How does a small helical binder grip a surface that is partly oily and partly charged? This site on the anti-sigma F factor of Bacillota mixes methionines and phenylalanines, which favor burial, with acidic and basic side chains, which need water or a polar partner.

Target: MKNTNEMEIIFDSRSSNEGFARVAVASFMTQLNPTVEEVADVKTAVSEAVTNAIIHGYENEIHKISIVCRIEEKQICITVEDKGRGIENVEEAMQPMYTTKSEAERSGMGFAFMEAFMDSVEVASEVGKGTRVKMKKTIGKGRESWITQSL

Starting binder: SVQEIYKRVDEEFIESMKAHFRNYLENLGLGEFADLIISRFFNFVKTGEPPVFPPEHDEELRRAAQKYLNVFTFIATKYLKRLQ

Predicted starting complex, target first:
Amino acid sequence: MKNTNEMEIIFDSRSSNEGFARVAVASFMTQLNPTVEEVADVKTAVSEAVTNAIIHGYENEIHKISIVCRIEEKQICITVEDKGRGIENVEEAMQPMYTTKSEAERSGMGFAFMEAFMDSVEVASEVGKGTRVKMKKTIGKGRESWITQSL
Amino acid sequence: SVQEIYKRVDEEFIESMKAHFRNYLENLGLGEFADLIISRFFNFVKTGEPPVFPPEHDEELRRAAQKYLNVFTFIATKYLKRLQ
């Protein structure tokens, strides 16, 4: 038998709900006994995904954003969905500093940050139908490293 | 080296990374130290001079800065690849 748990939150695409969303996800993941760093990683990724849905997906309109969090063993899977304008070229949007004509302060870095903090990020989108972002992270896995310098 | 990466990226990229670093530090509970960490981190990125942190917080602040150096390197490398 596998240990599983799931929750869903649905909220208005107001910037004031970004904090609620990441706190709700962080609270849900505590059952995995994550480190402070692991919680911060997930909160950062959720913030980027929700901000994309609010700003890019819905712009000045208020509509619903859904977050489904599923835990299976030590893995958390977080799916953020909007039914907004969608993304014309997902592969291109996944690159840092990619922008559209309607850009503002968050210059296309969100997906890059999600990738940096989560184990995987999958994006499914269709223009006029919305965007679904699915992120996964295994808790307790220890720190992965890239080629870096020491401070 | 990250100093070589710094020479190749533009000011807009650096400002975006600073803004996101602040958000990460807030989520990590280090908002009180954000100005200090960001300043010392990007001085290291620019010049190679190792950051100096208050001794009583050094381990915690250095761990956060090291994590972000990995993040910065990952994103900057991806960004520079896009510009080819």

All structures and binding outcomes here come from computer prediction, with nothing measured in an assay. Each step edits the template, the best binder so far.

## Step 1: The first helix

Binder Val2 packs on the target's Gln149 and forms a backbone hydrogen bond with it. What does Val2→Tyr do? Predicted binding is essentially unchanged. The ring only grazes target Thr148 and Gln149, suggesting that the original contact matters little. Valine stays.

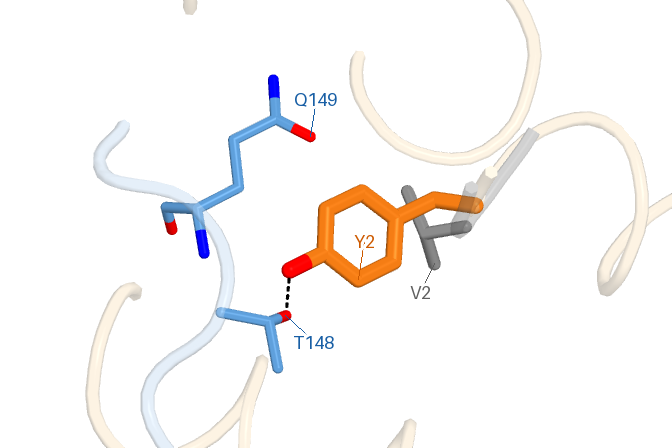
Val2→Tyr is shown near Thr148 and Gln149, with the old side chain gray, the new one orange and target residues blue. In every panel, a dashed line is a polar contact in that particular model; the description keeps to bonds found in a majority of the models.

## Step 2: Near the target's tail

What about Asn70→Arg, where helix 4 touches target Trp146 and hydrogen-bonds to Thr148? The edit is computed to be about neutral and is dropped. Arginine keeps the tryptophan contact without the hydrogen bond, which therefore seems dispensable.

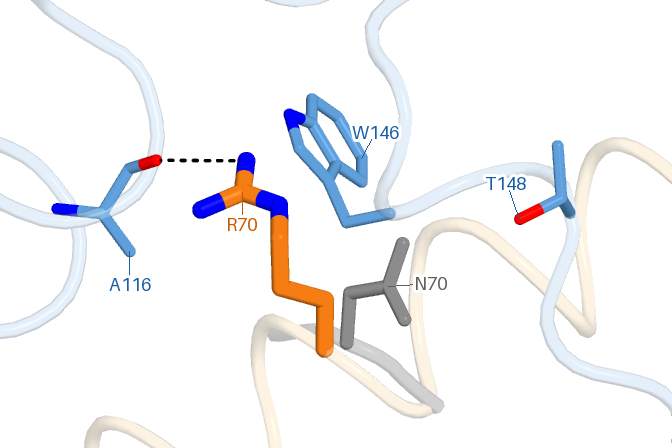
Asn70→Arg appears with target Ala116, Trp146 and Thr148.

## Step 3: Two hydrophobes on helix 2

Phe13 rests on target Met97 and Met109, and Leu28 on Val36 and Ala40. How does Phe13→Leu/Leu28→Ala fare? The pair is expected to hurt. Leucine still reaches both methionines, but alanine hardly meets its partners. Less buried surface may explain the loss, though neither edit is isolated.

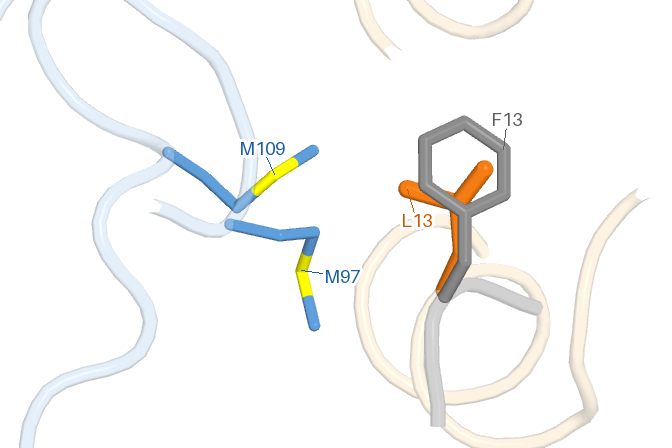
Phe13→Leu is drawn against target Met97 and Met109.

## Step 4: Beside the methionines

Glu12, like Phe13, lies against target Met97. What follows from Glu12→Leu/Phe13→Tyr? The modelled interface rates much the same, so the template stands. Leucine brushes target Tyr98, while tyrosine packs on Met109, perhaps preserving enough of the hydrophobic cover.

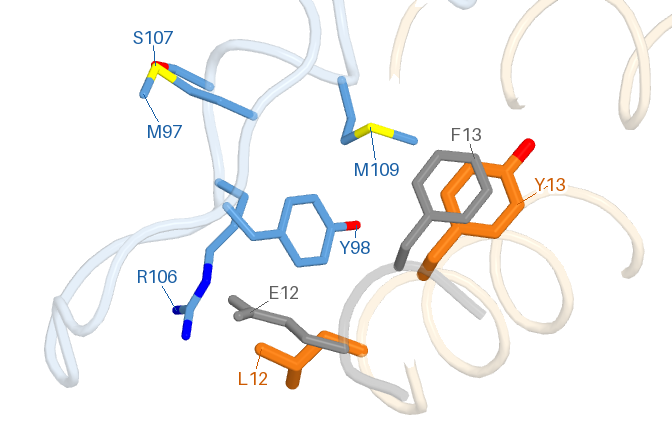
Glu12→Leu/Phe13→Tyr is shown around target Met97, Tyr98 and Met109.

## Step 5: Late in helix 2

Asn27 hydrogen-bonds to target Arg22 and Thr44 and touches Ala40 and Lys43. What happens with Asn27→Phe? Predicted binding is improved, and this becomes the template. The ring packs on all four residues and on Ser47. Arginine, lysine and threonine have hydrocarbon portions, and covering them probably repays the lost hydrogen bonds.

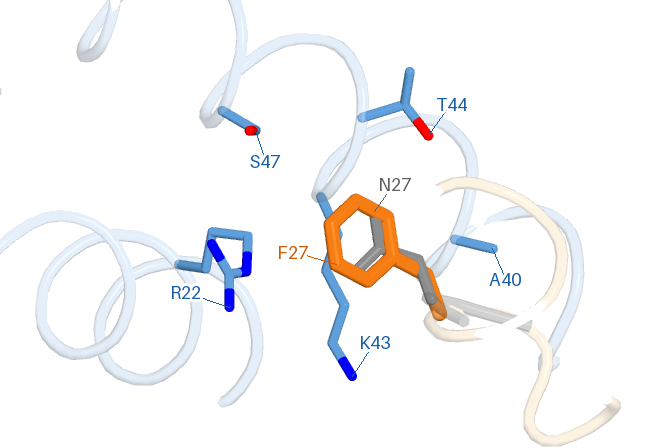
Asn27→Phe sits among target Arg22, Ala40, Lys43, Thr44 and Ser47.

## Step 6: The face of helix 4

Ile75 contacts target Pro96, Ala112, Phe113 and Ala116; Lys78 touches Gln95 and Pro96 and forms a salt bridge with Glu115. What does Ile75→Tyr/Lys78→Trp bring? A large predicted loss, with the binder no longer reliably placed. Crowding by two bulky rings and removal of the salt bridge are plausible causes.

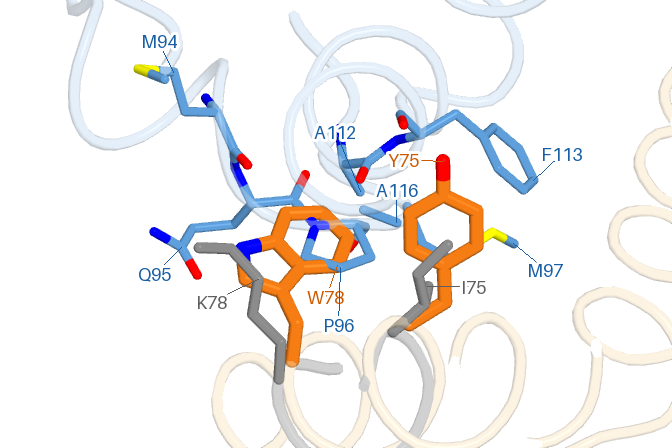
Ile75→Tyr/Lys78→Trp is overlaid on the template's pose near target Pro96, Ala112, Phe113 and Ala116.

## Step 7: Helices 3 and 4

Binder Phe44 touches target Leu151, while Arg82 packs on Gln95 and hydrogen-bonds to the backbone of Pro96 and Met97. Does Phe44→Met/Arg82→Lys matter? Predicted binding hardly moves, and neither edit is kept. Methionine finds no lasting contact, but lysine, also a hydrogen-bond donor, retains both backbone bonds.

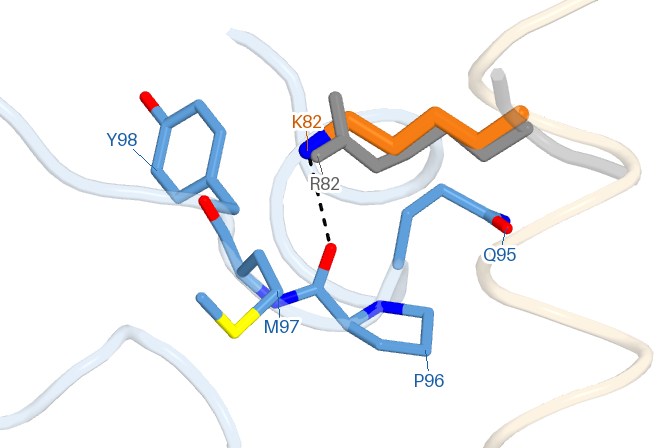
Arg82→Lys appears beside target Gln95, Pro96 and Met97.

## Step 8: Backbone hydrogen bonds

Gln66 bonds to the target backbone at Gln149 and Leu151, as Arg82 does at Pro96 and Met97. What comes of Gln66→Gly/Arg82→Leu? There is no clear predicted gain or loss, so the template remains. Those bonds disappear, with leucine touching only Gln95. Water may substitute for them at little cost.

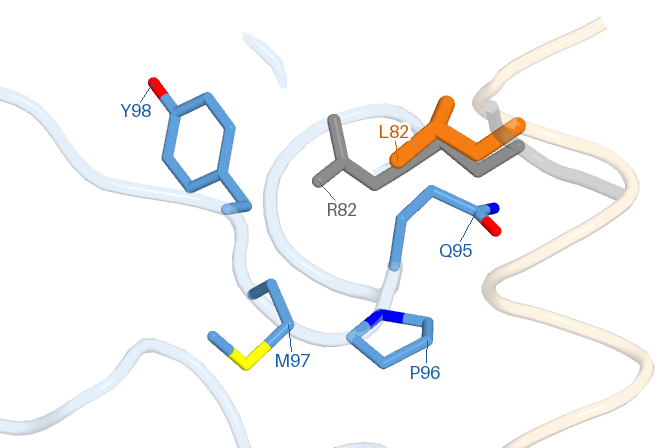
Arg82→Leu is shown with target Gln95, Pro96 and Met97.

## Step 9: A loop and a ring

Pro51, in a binder loop, touches target Leu151, and Phe74 lies on Glu115 and Ala116. How does Pro51→Lys/Phe74→Ile compare? It is computed to be unfavorable. Neither replacement holds a steady contact, and binder Val2 and Gln66 lose their bonds to target Gln149. Isoleucine may lack the ring's reach, but either edit could be responsible.

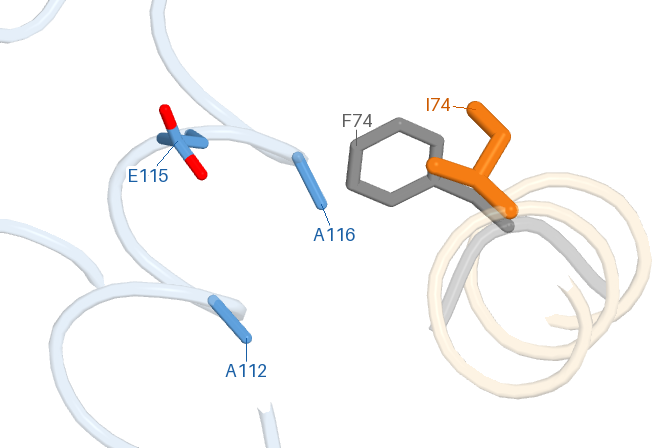
Phe74→Ile is drawn near target Ala112, Glu115 and Ala116.

## Step 10: Moving a proline

Tyr24 packs on target Ala40 and Phe117. What if it changes along with the loop residue on Leu151, in Tyr24→Pro/Pro51→Leu? Predicted binding stays about level, and the pair is set aside. Proline touches target Thr44 and Phe117, and leucine packs on Leu151 with a backbone hydrogen bond. These contacts may offset proline's usual cost in a helix.

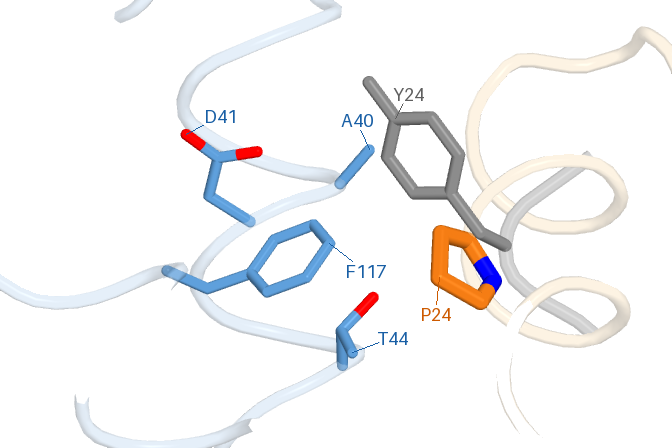
Tyr24→Pro appears with target Ala40, Asp41, Thr44 and Phe117.

## Step 11: Early in helix 4

Arg62 only skims target Leu151, so what does Arg62→Val change? The edit is expected neither to help nor to hurt, and is not retained. Valine makes equally faint contact, consistent with a peripheral position.

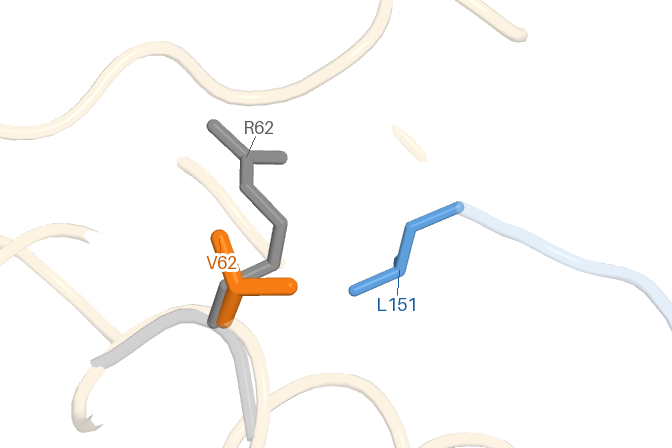
Arg62→Val is shown beside target Leu151.

## Step 12: Around the target's Pro96

Ile75 sits between target Pro96 and the helix bearing Phe113, while Tyr79 covers Pro96 and Met97. What is the effect of Ile75→Val/Tyr79→Leu? It is computed to be roughly neutral, leaving the template in place. Valine packs on target Met109, Ala112 and Phe113, and leucine on Pro96, Met97 and Tyr98. Smaller hydrophobes apparently suffice here.

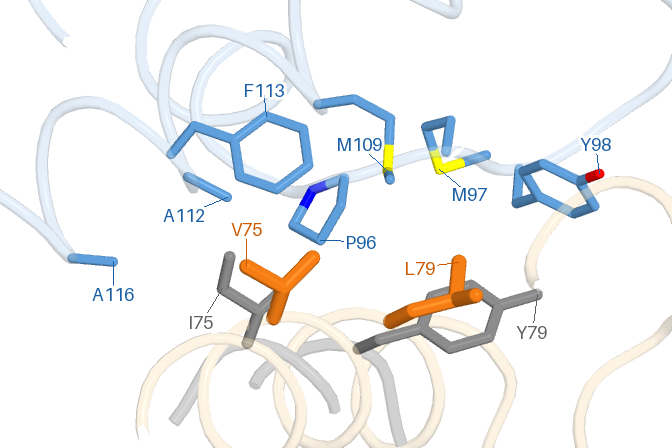
Ile75→Val/Tyr79→Leu is drawn with target Pro96, Met97, Tyr98, Ala112 and Phe113.

## Step 13: Reversing a charge

Lys67 forms a salt bridge with target Asp41 and packs on Phe117. Where does Lys67→Asp lead? The modelled interface deteriorates. Aspartate pairs with target Arg143 instead, but gives up both original contacts. A short acid probably suits the neighborhood of the target's Glu37 and Asp41 poorly.

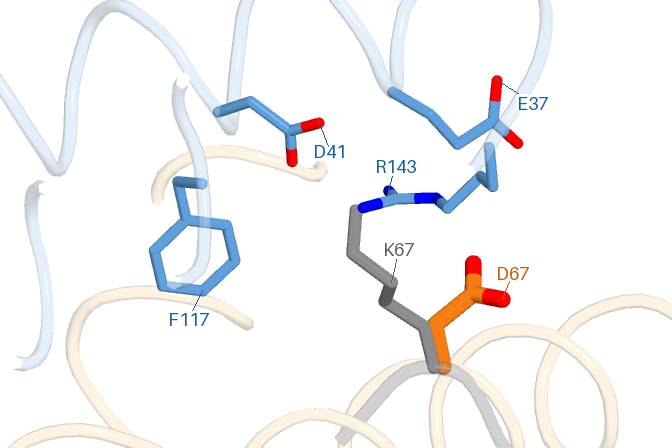
Lys67→Asp appears among target Glu37, Asp41, Phe117 and Arg143.

## Step 14: Positions 13 and 78

Phe13 covers target Met97 and Met109, and Lys78 pairs with Glu115. What results from Phe13→Lys/Lys78→Glu? Predicted binding is sharply reduced. The new lysine keeps only Met97, and the glutamate keeps only Pro96. Placing charge on an oily patch and an acid near an acid could both contribute.

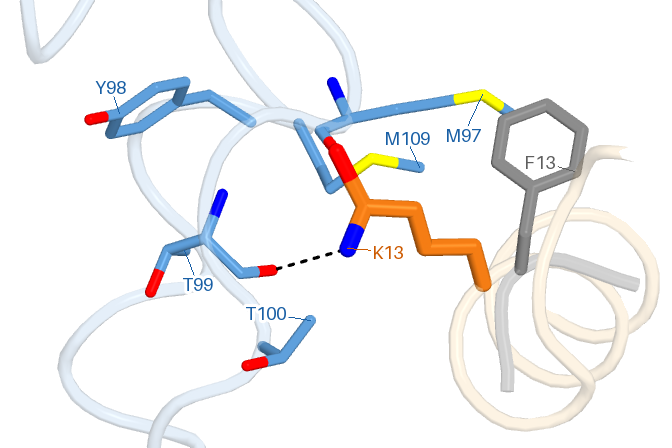
Phe13→Lys is shown near target Met97, Tyr98 and Met109.

## Step 15: Across two helices

Ser16 scarcely reaches target Met97, Ser107 and Met109, while Tyr68 packs on Phe117. How does Ser16→Gln/Tyr68→Leu turn out? It brings a predicted gain, and both edits enter the template. Glutamine packs on both methionines, leucine has no persistent target contact, and binder His20 regains an earlier hydrogen bond to target Glu48. Glutamine's longer reach may help, although the two edits cannot be separated.

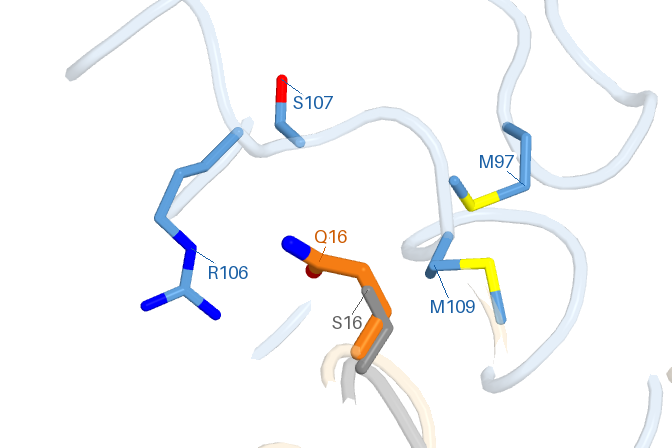
Ser16→Gln is drawn with target Met97, Arg106, Ser107 and Met109.

## Step 16: Position 66

Gln66 hydrogen-bonds to the backbone of target Gln149 and Leu151. What does Gln66→Phe do? Predicted binding is about unchanged, so glutamine stays. The ring packs on target Trp146, Gln149 and Leu151. With glycine also tolerated earlier, this position seems undemanding.

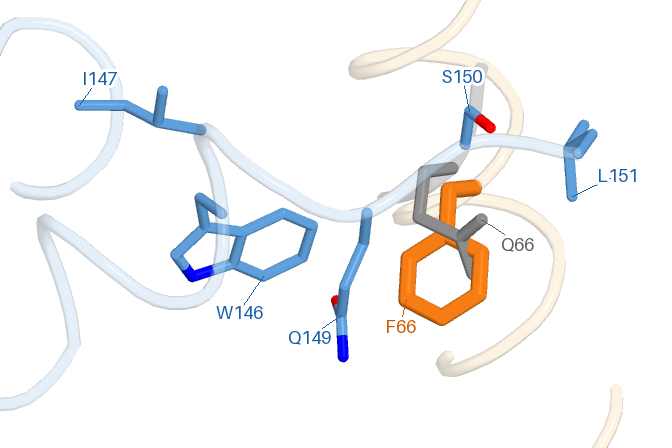
Gln66→Phe appears against target Trp146, Gln149 and Leu151.

## Step 17: A hydroxyl and an acid

Phe27 packs between target Arg22 and Thr44, while Arg82 touches Gln95 and Tyr98 and bonds to the Pro96 backbone. What about Phe27→Tyr/Arg82→Glu? The pair is computed to make little difference and is not adopted. Tyrosine preserves the packing and adds hydrogen bonds to target Arg22 and Ser47; glutamate retains only Gln95. Either the effects cancel or both are small.

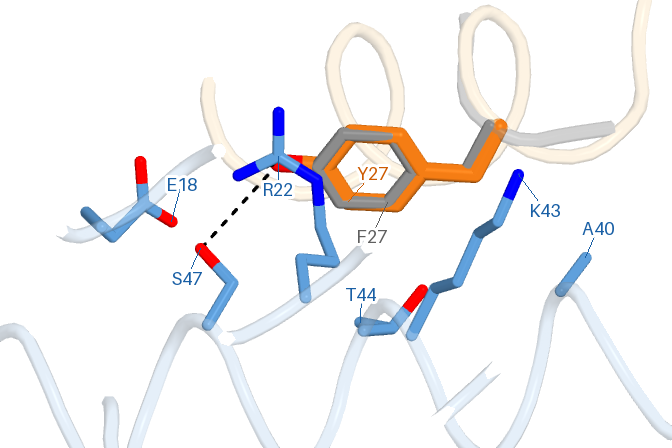
Phe27→Tyr sits among target Arg22, Ala40, Lys43, Thr44 and Ser47.

## What this target wants

The best design carries Ser16→Gln/Asn27→Phe/Tyr68→Leu. Its predicted binding is greatly improved over the start, and its interface is modelled with confidence.

Final binder: SVQEIYKRVDEEFIEQMKAHFRNYLEFLGLGEFADLIISRFFNFVKTGEPPVFPPEHDEELRRAAQKLLNVFTFIATKYLKRLQ

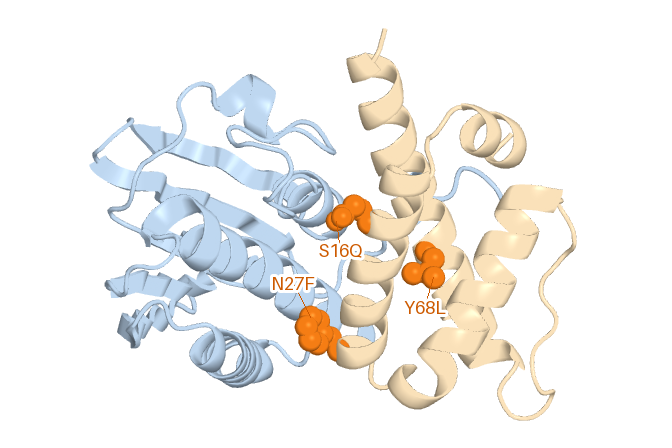
The final complex shows the target in pale blue, the binder in pale orange and the changed side chains as orange spheres.

The predictions favor a broad hydrophobic face built from helices 2 and 4. The clearest preference is an aromatic ring at binder position 27, against target Arg22, Lys43 and Thr44. They also favor a hydrophobe at 13 over the target's methionines, and glutamine at 16 together with leucine at 68. In the model, binder Met17, His20, Val71 and Ile75 cover target Phe113, flanked by binder Leu28 and Phe74.

Positive charge is favored at binder position 67, facing target Glu37 and Asp41, and probably at 78, facing Glu115. Positions 2, 62, 66, 70 and 82 appear tolerant. The predictions argue against an acid at 67 and, on evidence from paired edits only, against charge at 13, an acid at 78, bulky rings at 75 and 78, and smaller side chains at 28 or 74.